The target is the tail terminator from Leucobacter.

Target sequence: MSEFDAVRSLLADQPMLSGRVKDTAVTDRGEVVRDNYVVLFGAGPDELDDARYGSIPRPESDAEFEFPGRAVGTDPEAVRLILHAVRQVVGRKPLVAGRRCDPVVVDFDSVKVDNSVSPPLYFSDFWVRFWSRRA

Starting nanobody, numbered sequentially along the chain: QVQLQESGGGLVQAGGSLRLSCAASGSIYSNYVLGWYRQAPGKQRELVAVILSSITLNADSVKGRFTISRDNAKNTVYLQMDSLRPEDTAVYYCNAEDLSDVPIDYWGQGTQVTVSS

Predicted structure:
Amino acid sequence: MSEFDAVRSLLADQPMLSGRVKDTAVTDRGEVVRDNYVVLFGAGPDELDDARYGSIPRPESDAEFEFPGRAVGTDPEAVRLILHAVRQVVGRKPLVAGRRCDPVVVDFDSVKVDNSVSPPLYFSDFWVRFWSRRA
Amino acid sequence: QVQLQESGGGLVQAGGSLRLSCAASGSIYSNYVLGWYRQAPGKQRELVAVILSSITLNADSVKGRFTISRDNAKNTVYLQMDSLRPEDTAVYYCNAEDLSDVPIDYWGQGTQVTVSS
């Protein structure tokens, strides 16, 4: 289980987010998902000790991870309730075999409107950060 | 400052219903997330339902059975619990959380709900 999978599991284990953690913002038919949910994106480049991708063996070093996510809702208040649930993971430690993870922190952006769809959807970006250390 | 007081708990047979009330003394502003948590013996406290303005979310375990609502005129939050099961047995806590940059939350003392089979 990767650091990404561990964070995804922390989110999905929240009672309010059970069934609301999605892999994509569109249906199988390519239609925009109109629901109250969260998507977690894979890691971009880690600014420190990002040796976790490619052929490098699972690490001998500590690394900081940052996973972008997006809370989406049909109303601004729905987004705020989704964010409230995301906030419940703050201070929890991702469980990754062979690693010692620090408690996560989460940074939140403001709620914004997506006018590219009709009726509009609302969203807020967030970032889950933590150090994953050698055991 | 907000003080919260739960009421409406008790003993009920499985399949029955109860309505919990949470009376607030003090201002509950529109940006507060109001919620019900529960804690069964030997278990962690878990969130059951939340309301912000008129928008609600329920935990998956109580979806379709429990309904959170609020009455602003009475400064009161309700949890309607239908189709009760023995696993719903717990102390139920009312919570109000300010979604400001430094969250402040307020808790009631709890009310016992016991569901017999």
């Amino acid at each position: 289980m990767s650091e990404f999978d561990a964070v995804r599991s922390l989110l999905a284990d929240q009672p309010m987010l059970s069934g609301r953690v999605k892999d994509t913002a569109v249906t199988d038919r390519g239609e925009v998902v109109r629901d109250n949910y969260v998507v977690l994106f894979g890691a971009g480049p880690d600014e420190l000790d990002d040796a976790r991708y490619g052929s490098i063996p699972r690490p001998e070093s500590d690394a900081e991870f940052e996973f972008p996510g997006r809370a989406v809702g049909t109303d601004p208040e729905a987004v705020r309730l989704i964010l409230h649930a995301v906030r419940q993971v703050v201070g929890r430690k991702p469980l990754v075999a062979g690693r010692r993870c620090d408690p996560v922190v989460v940074d939140f952006d403001s709620v914004k409107v997506d006018n590219s769809v009709s009726p509009p959807l609302y969203f807020s970006d967030f970032w889950v950060r933590f150090w994953s250390r050698r055991a | 400052q907000v003080q919260l007081q739960e009421s409406g708990g008790g003993l009920v047979q499985a399949g029955g219903s109860l309505r919990l009330s949470c009376a607030a003394s003090g201002s509950i502003y529109s940006n507060y997330v109001l919620g019900w948590y529960r804690q069964a013996p030997g278990k962690q406290r878990e969130l059951v339902a939340v309301i912000l303005s008129s928008i609600t979310l329920n935990a998956d375990s109580v979806k379709g059975r429990f309904t959170i609502s609020r009455d602003n005129a009475k400064n009161t939050v309700y949890l309607q619990m239908d189709s009760l099961r023995p696993e719903d047995t717990a102390v139920y806590y009312c919570n109000a959380e300010d979604l400001s940059d430094v969250p402040i939350d307020y808790w009631g003392q709890g009310t016992q709900v016991t569901v017999s089979s």

All structures and outcomes here come from computer prediction, and none has been measured in an assay.

## Variant 1

With p.Leu52His and p.Leu57Trp, predicted binding comes out far weaker than for the starting design, our current lead. In the lead's CDR2, Leu52 rests against target Glu77, Arg80 and Leu81, and Leu57 against target Leu81 and Ile82. The variant cannot be placed reliably, so blaming histidine's polarity or tryptophan's bulk is only a guess.

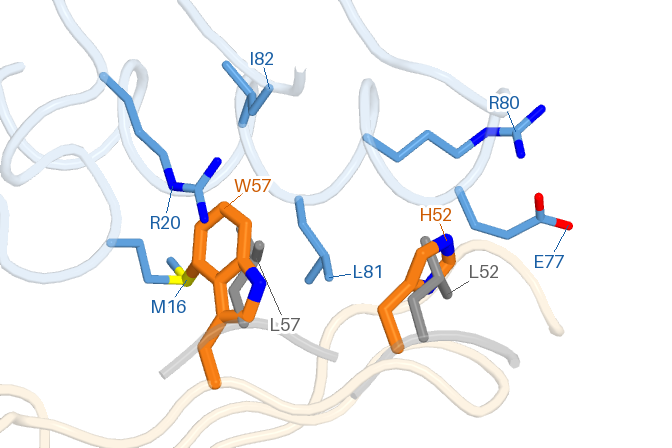
p.Leu52His and p.Leu57Trp with target Glu77, Leu81 and Ile82; old side chains are gray, new ones orange and target residues blue. Dashes in these pictures mark polar contacts in a single prediction; the text goes by what most predictions agree on, which may be fewer bonds.

## Variant 2

In silico, p.Val50Ile, p.Leu52Val and p.Glu97Asp should lower affinity. The lead's Val50 and Leu52 both meet target Leu81, while Glu97 in CDR3 hydrogen-bonds to target His84. Shorter side chains at 52 and 97 might fall short of their partners, but there is no dependable model to check.

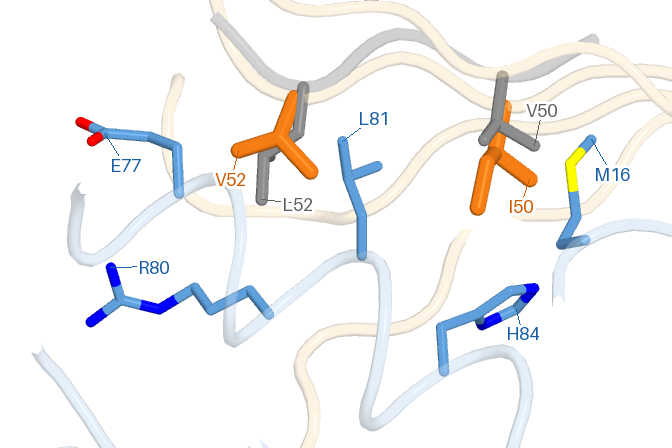
p.Leu52Val and p.Val50Ile with target Glu77, Arg80, Leu81 and His84.

## Variant 3

The pair p.Ile51Val and p.Asn58Met is predicted to reduce affinity. In CDR2, Ile51 only grazes target Leu81, and Asn58 brushes target Pro15 and Met16. The variant's placement is uncertain, and such faint contacts don't explain the loss.

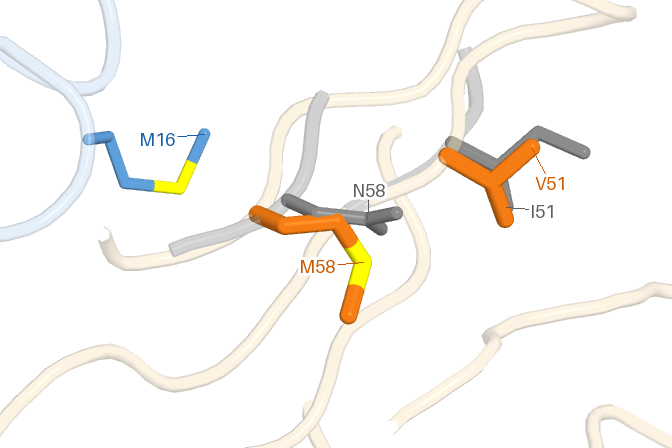
p.Asn58Met and p.Ile51Val with target Met16.

## Variant 4

When p.Val33Gly, p.Ser53Gly and p.Leu57Phe enter the current lead, predicted binding declines sharply. Val33 in CDR1 normally sits on target Leu81 and His84, while Ser53 skims target Glu77. No convincing complex emerges. Glycine removes that packing and may loosen the loops, though the ring at 57 could also be responsible.

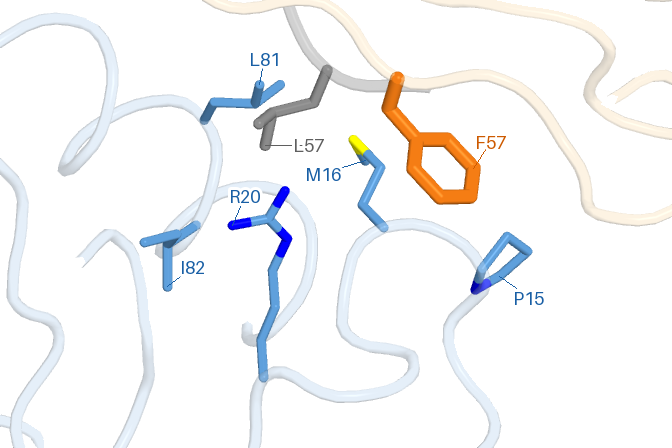
p.Leu57Phe with target Met16, Leu81 and Ile82.

## Variant 5

For p.Leu57Met with p.Asn58Gln, modelled binding holds steady. Met57 keeps leucine's contacts with target Leu81 and Ile82 and also reaches target Met16 and Arg20, while Gln58 just brushes Met16. A flexible hydrophobic chain seems to fit at 57, without enough gain to replace the lead.

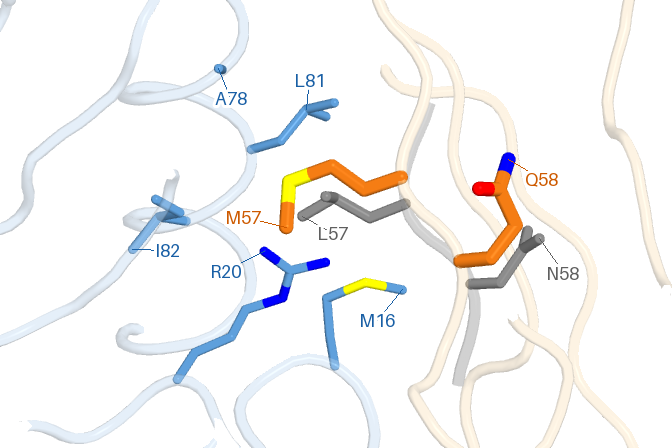
p.Leu57Met and p.Asn58Gln with target Met16, Arg20, Leu81 and Ile82.

## Variant 6

The p.Leu57Met and p.Ala59Leu variant is a much weaker predicted binder than the current lead, and has no trustworthy docked position. Since Met57 is tolerated alongside Gln58, suspicion falls on position 59. The lead's small CDR2 alanine lies against target Pro15, where leucine may not fit.

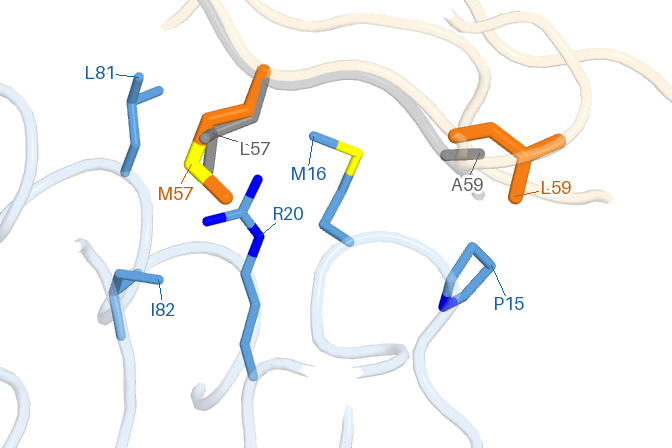
p.Leu57Met and p.Ala59Leu with target Pro15, Met16 and Leu81.

## Variant 7

With p.Ile55Thr and p.Leu57Asn, computed binding comes out weaker. In CDR2, Thr55 keeps isoleucine's contacts with target Glu77, Ala78 and Leu81 but loses Asp75. Asn57 leaves target Leu81 and Ile82 to lie against target Met16 and hydrogen-bond to its backbone. That bond probably cannot repay the lost hydrophobic burial.

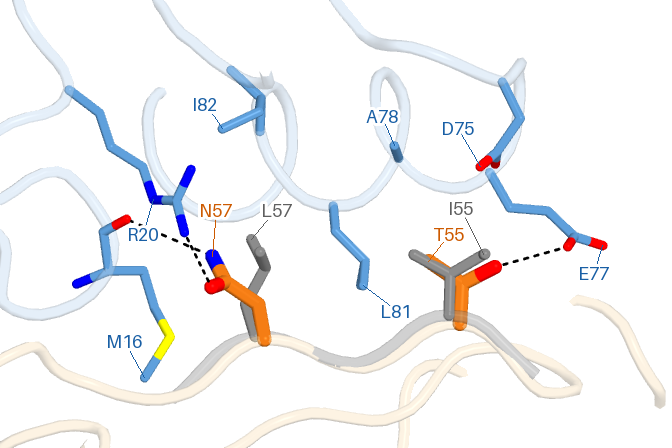
p.Ile55Thr and p.Leu57Asn with target Met16, Ala78, Leu81 and Ile82.

## Variant 8

In silico, p.Leu57Val and p.Ala59Tyr should lower affinity a great deal. The binding arrangement is unresolved, but a larger residue again replaces the alanine facing target Pro15, which is consistent with crowding. Valine may also be too short to reach target Leu81 and Ile82.

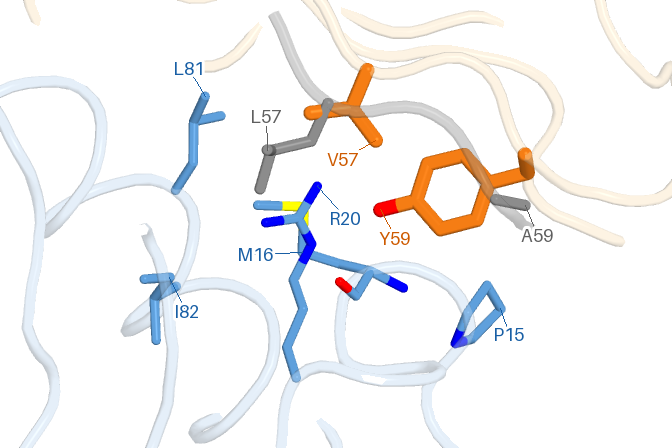
p.Leu57Val and p.Ala59Tyr with target Pro15, Leu81 and Ile82.

## Variant 9

The combination p.Val50Met, p.Ile55Leu and p.Asn58Leu is predicted to be strongly affinity-reducing. The lead's Val50 and Ile55 both touch target Leu81. All the replacements are hydrophobic, so greasiness alone seems insufficient. Shape may matter, but without a reliable complex the cause stays open.

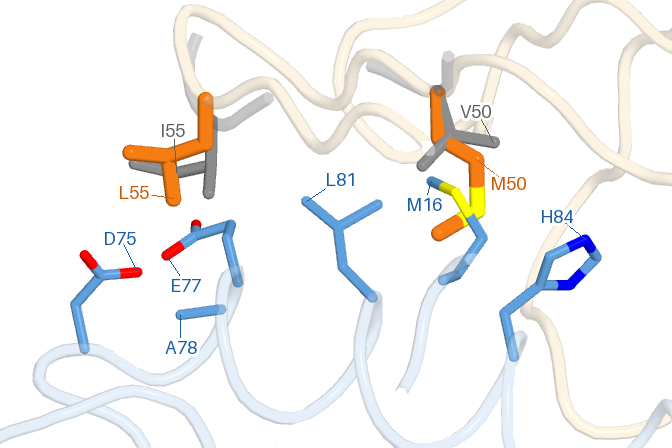
p.Ile55Leu and p.Val50Met with target Glu77, Ala78 and Leu81.

## Variant 10

When p.Val33Ile, p.Leu52Trp and p.Ser53Lys are introduced, predicted binding improves, and this becomes the current lead. Ile33 still covers target Leu81 and His84, and Trp52 covers target Glu77, Arg80 and Leu81, both with more nonpolar surface. Lys53 turns serine's glancing contact with Glu77 into a salt bridge.

The nanobody also shifts. Its framework Leu47 gains target Pro15, Leu57 gains target Arg20, and the Asn58 backbone hydrogen-bonds to that arginine. Its Val50 leaves target Leu81, and Ala59 leaves Pro15. Fuller packing and charge pairing may both help, but the credit can't be divided.

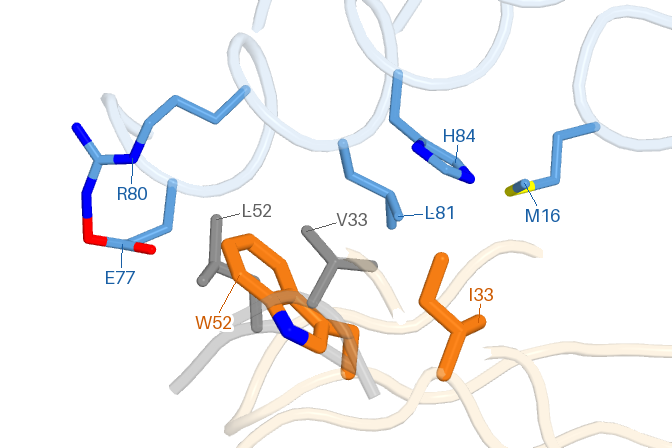
p.Leu52Trp and p.Val33Ile with target Glu77, Arg80, Leu81 and His84.

## Variant 11

For p.Trp52Phe with p.Leu99Phe, modelled binding is essentially unchanged, so the lead stays. Phe52 retains target Leu81 but loses Glu77 and Arg80, while binder Lys53 now packs against Glu77. In CDR3, Phe99 meets target His84 as leucine does. The smaller ring at 52 may suffice, or the changes may offset each other.

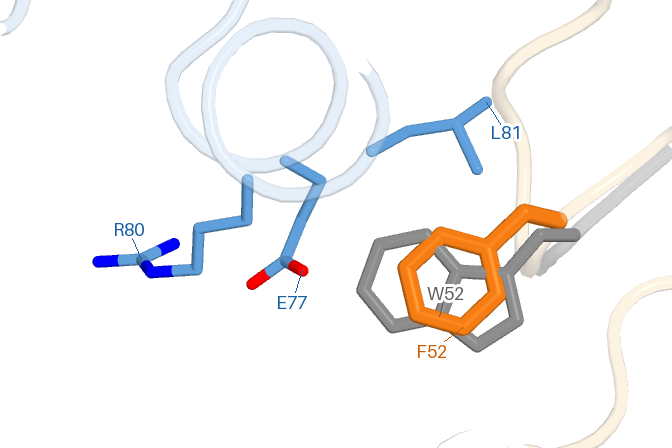
p.Trp52Phe with target Glu77, Arg80 and Leu81.

## Variant 12

The p.Leu57Arg and p.Leu99Pro variant is a far weaker predicted binder, with no credible placement. The lead's Leu57 now sits among target Met16, Arg20, Asn36 and Leu81, so arginine would bring positive charge close to Arg20. Proline could separately distort CDR3 where Leu99 meets target His84.

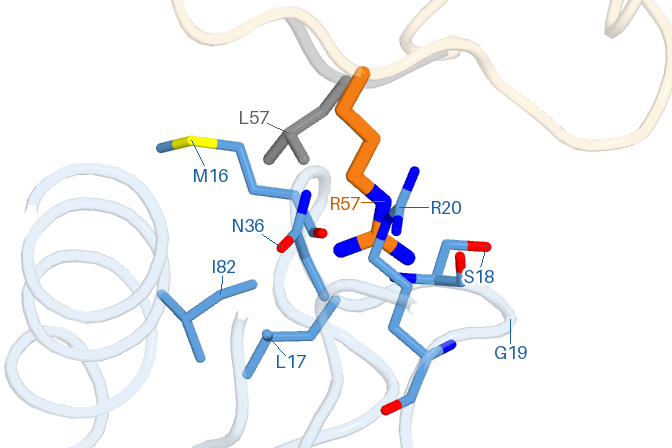
p.Leu57Arg, overlaid on the lead's pose, with target Met16, Arg20 and Asn36.

## Variant 13

With p.Trp52Phe, p.Thr56Ile and p.Glu97Gln, predicted binding comes out about equal, and none is carried forward. Phe52 touches target Glu77 and Leu81 but not Arg80, and Ile56 loses threonine's faint touch on target Asn36. Gln97 keeps the hydrogen bond to target His84, suggesting that charge is optional there. The binder's Asn58 bond to target Arg20 and its Lys63 salt bridge to target Asp35 disappear without evident net cost.

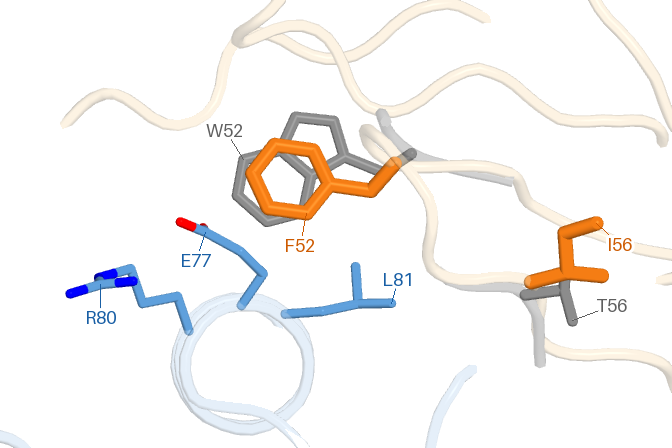
p.Trp52Phe and p.Thr56Ile with target Glu77, Arg80 and Leu81.

## Variant 14

In silico, p.Ile33Val and p.Ile55Met should lower affinity steeply. Valine restores the smaller starting residue against target Leu81 and His84. Methionine removes the branched shape that rests on target Asp75, Glu77, Ala78 and Leu81. Either could matter, and the modelled complex is too uncertain to say which.

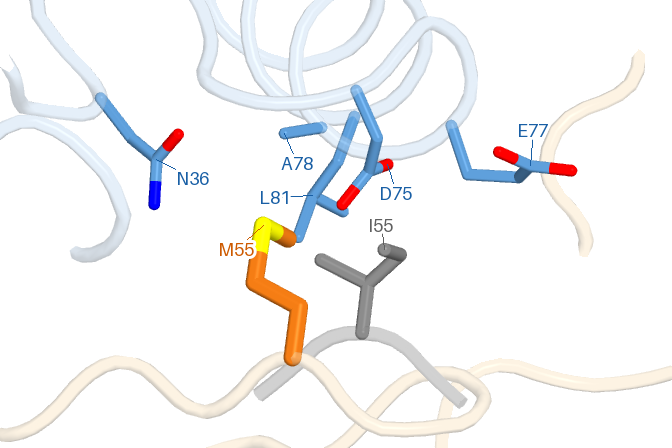
p.Ile55Met with target Asp75, Glu77, Ala78 and Leu81.

## Variant 15

The CDR3 pair p.Leu99Phe and p.Val102Pro is predicted to enhance affinity, and both join the current lead. Phe99 stays on target His84, and Pro102 grazes target Gln88, where valine has no lasting contact. Binder Pro103 now settles on His84 and Gln88, and Lys53 packs on target Glu77. Adjacent prolines may brace the loop against the helix. Phe99 brings no net gain alongside Phe52 in variant 11, but neither mutation is tested alone.

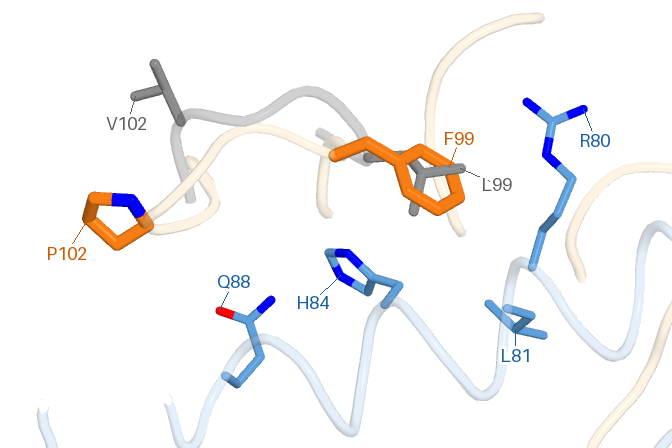
p.Leu99Phe and p.Val102Pro with target His84 and Gln88.

## Variant 16

When p.Ile33Ser and p.Asp101Ser are introduced, predicted binding falls sharply. Ile33 spans target Met16, Leu81 and His84, whereas serine merely brushes Met16. In CDR3, Ser101 loses aspartate's light touch on target Arg87. Binder Tyr37 gains target Pro15 and Phe99 gains Leu81, but these apparently can't compensate. Lost packing at 33 is the likelier cause.

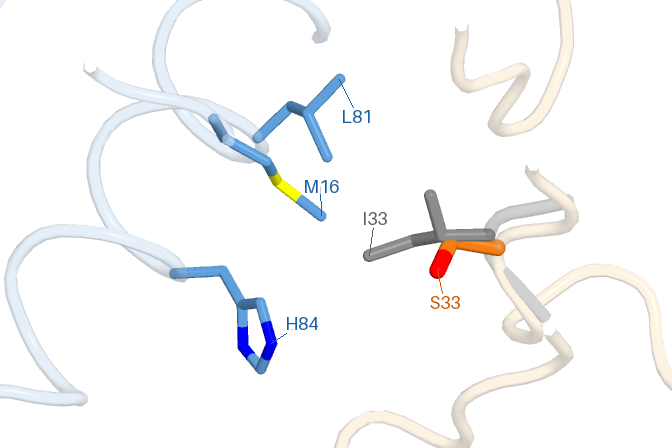
p.Ile33Ser with target Met16, Leu81 and His84.

## Variant 17

For p.Ile55Val with p.Asp105Thr, modelled binding improves, and both are kept. Val55 holds target Glu77 and Ala78 but releases Asp75 and Leu81. Binder Trp52 trades packing on target Glu77 and Arg80 for a hydrogen bond to Glu77, while Phe99 picks up Arg80 and framework Tyr37 meets target Pro15. The smaller valine may allow this resettling. CDR3 position 105 has no stable target contact before or after, though an indirect effect remains possible.

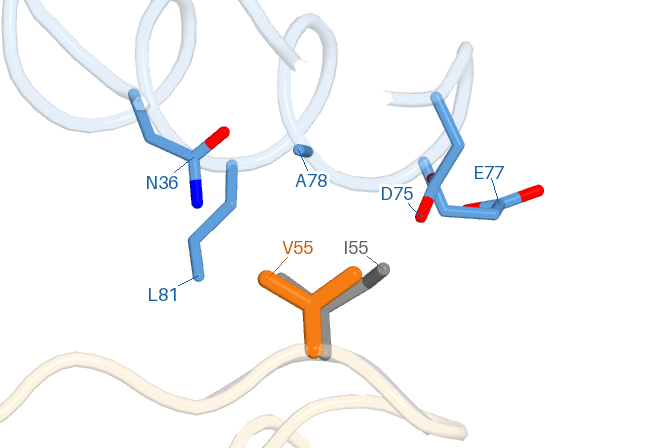
p.Ile55Val with target Asp75, Glu77, Ala78 and Leu81.

## The resulting design

Variant 17 is the best overall, with a confidently modelled interface and far stronger predicted binding than the start. It carries p.Val33Ile, p.Leu52Trp, p.Ser53Lys, p.Ile55Val, p.Leu99Phe, p.Val102Pro and p.Asp105Thr.

Final sequence: QVQLQESGGGLVQAGGSLRLSCAASGSIYSNYILGWYRQAPGKQRELVAVIWKSVTLNADSVKGRFTISRDNAKNTVYLQMDSLRPEDTAVYYCNAEDFSDPPITYWGQGTQVTVSS

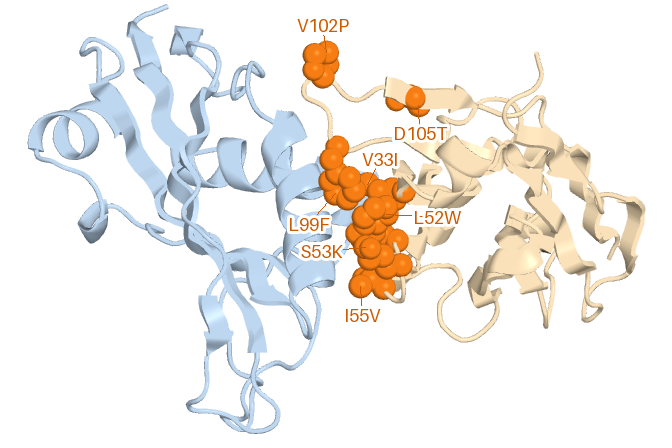
The final complex, with the target pale blue, the binder pale orange and side chains that differ from the start as orange spheres.

## What this target wants

The predictions favor hydrophobic cover over target Leu81 and Met16. On the binder, that means isoleucine at 33, an aromatic at 52 and leucine at 57, where methionine is tolerated in the starting design. Binder Tyr37, Leu47 and Val50 cover the patch formed by target Pro15 and Met16.

Around target Glu77 and Ala78, the models favor Trp52 as a hydrogen-bond donor, lysine at 53 and a compact valine at 55. Target His84 suits glutamate or glutamine at 97, with Phe99 and Pro103 packed against it and proline at 102 alongside. Binder Asp101 rests on target Arg87.

The predictions argue against glycine or serine at 33, leucine or methionine at 55, aromatic, polar or charged residues at 57, and bulk at 59. Every variant combines mutations, so each of these preferences is an inference.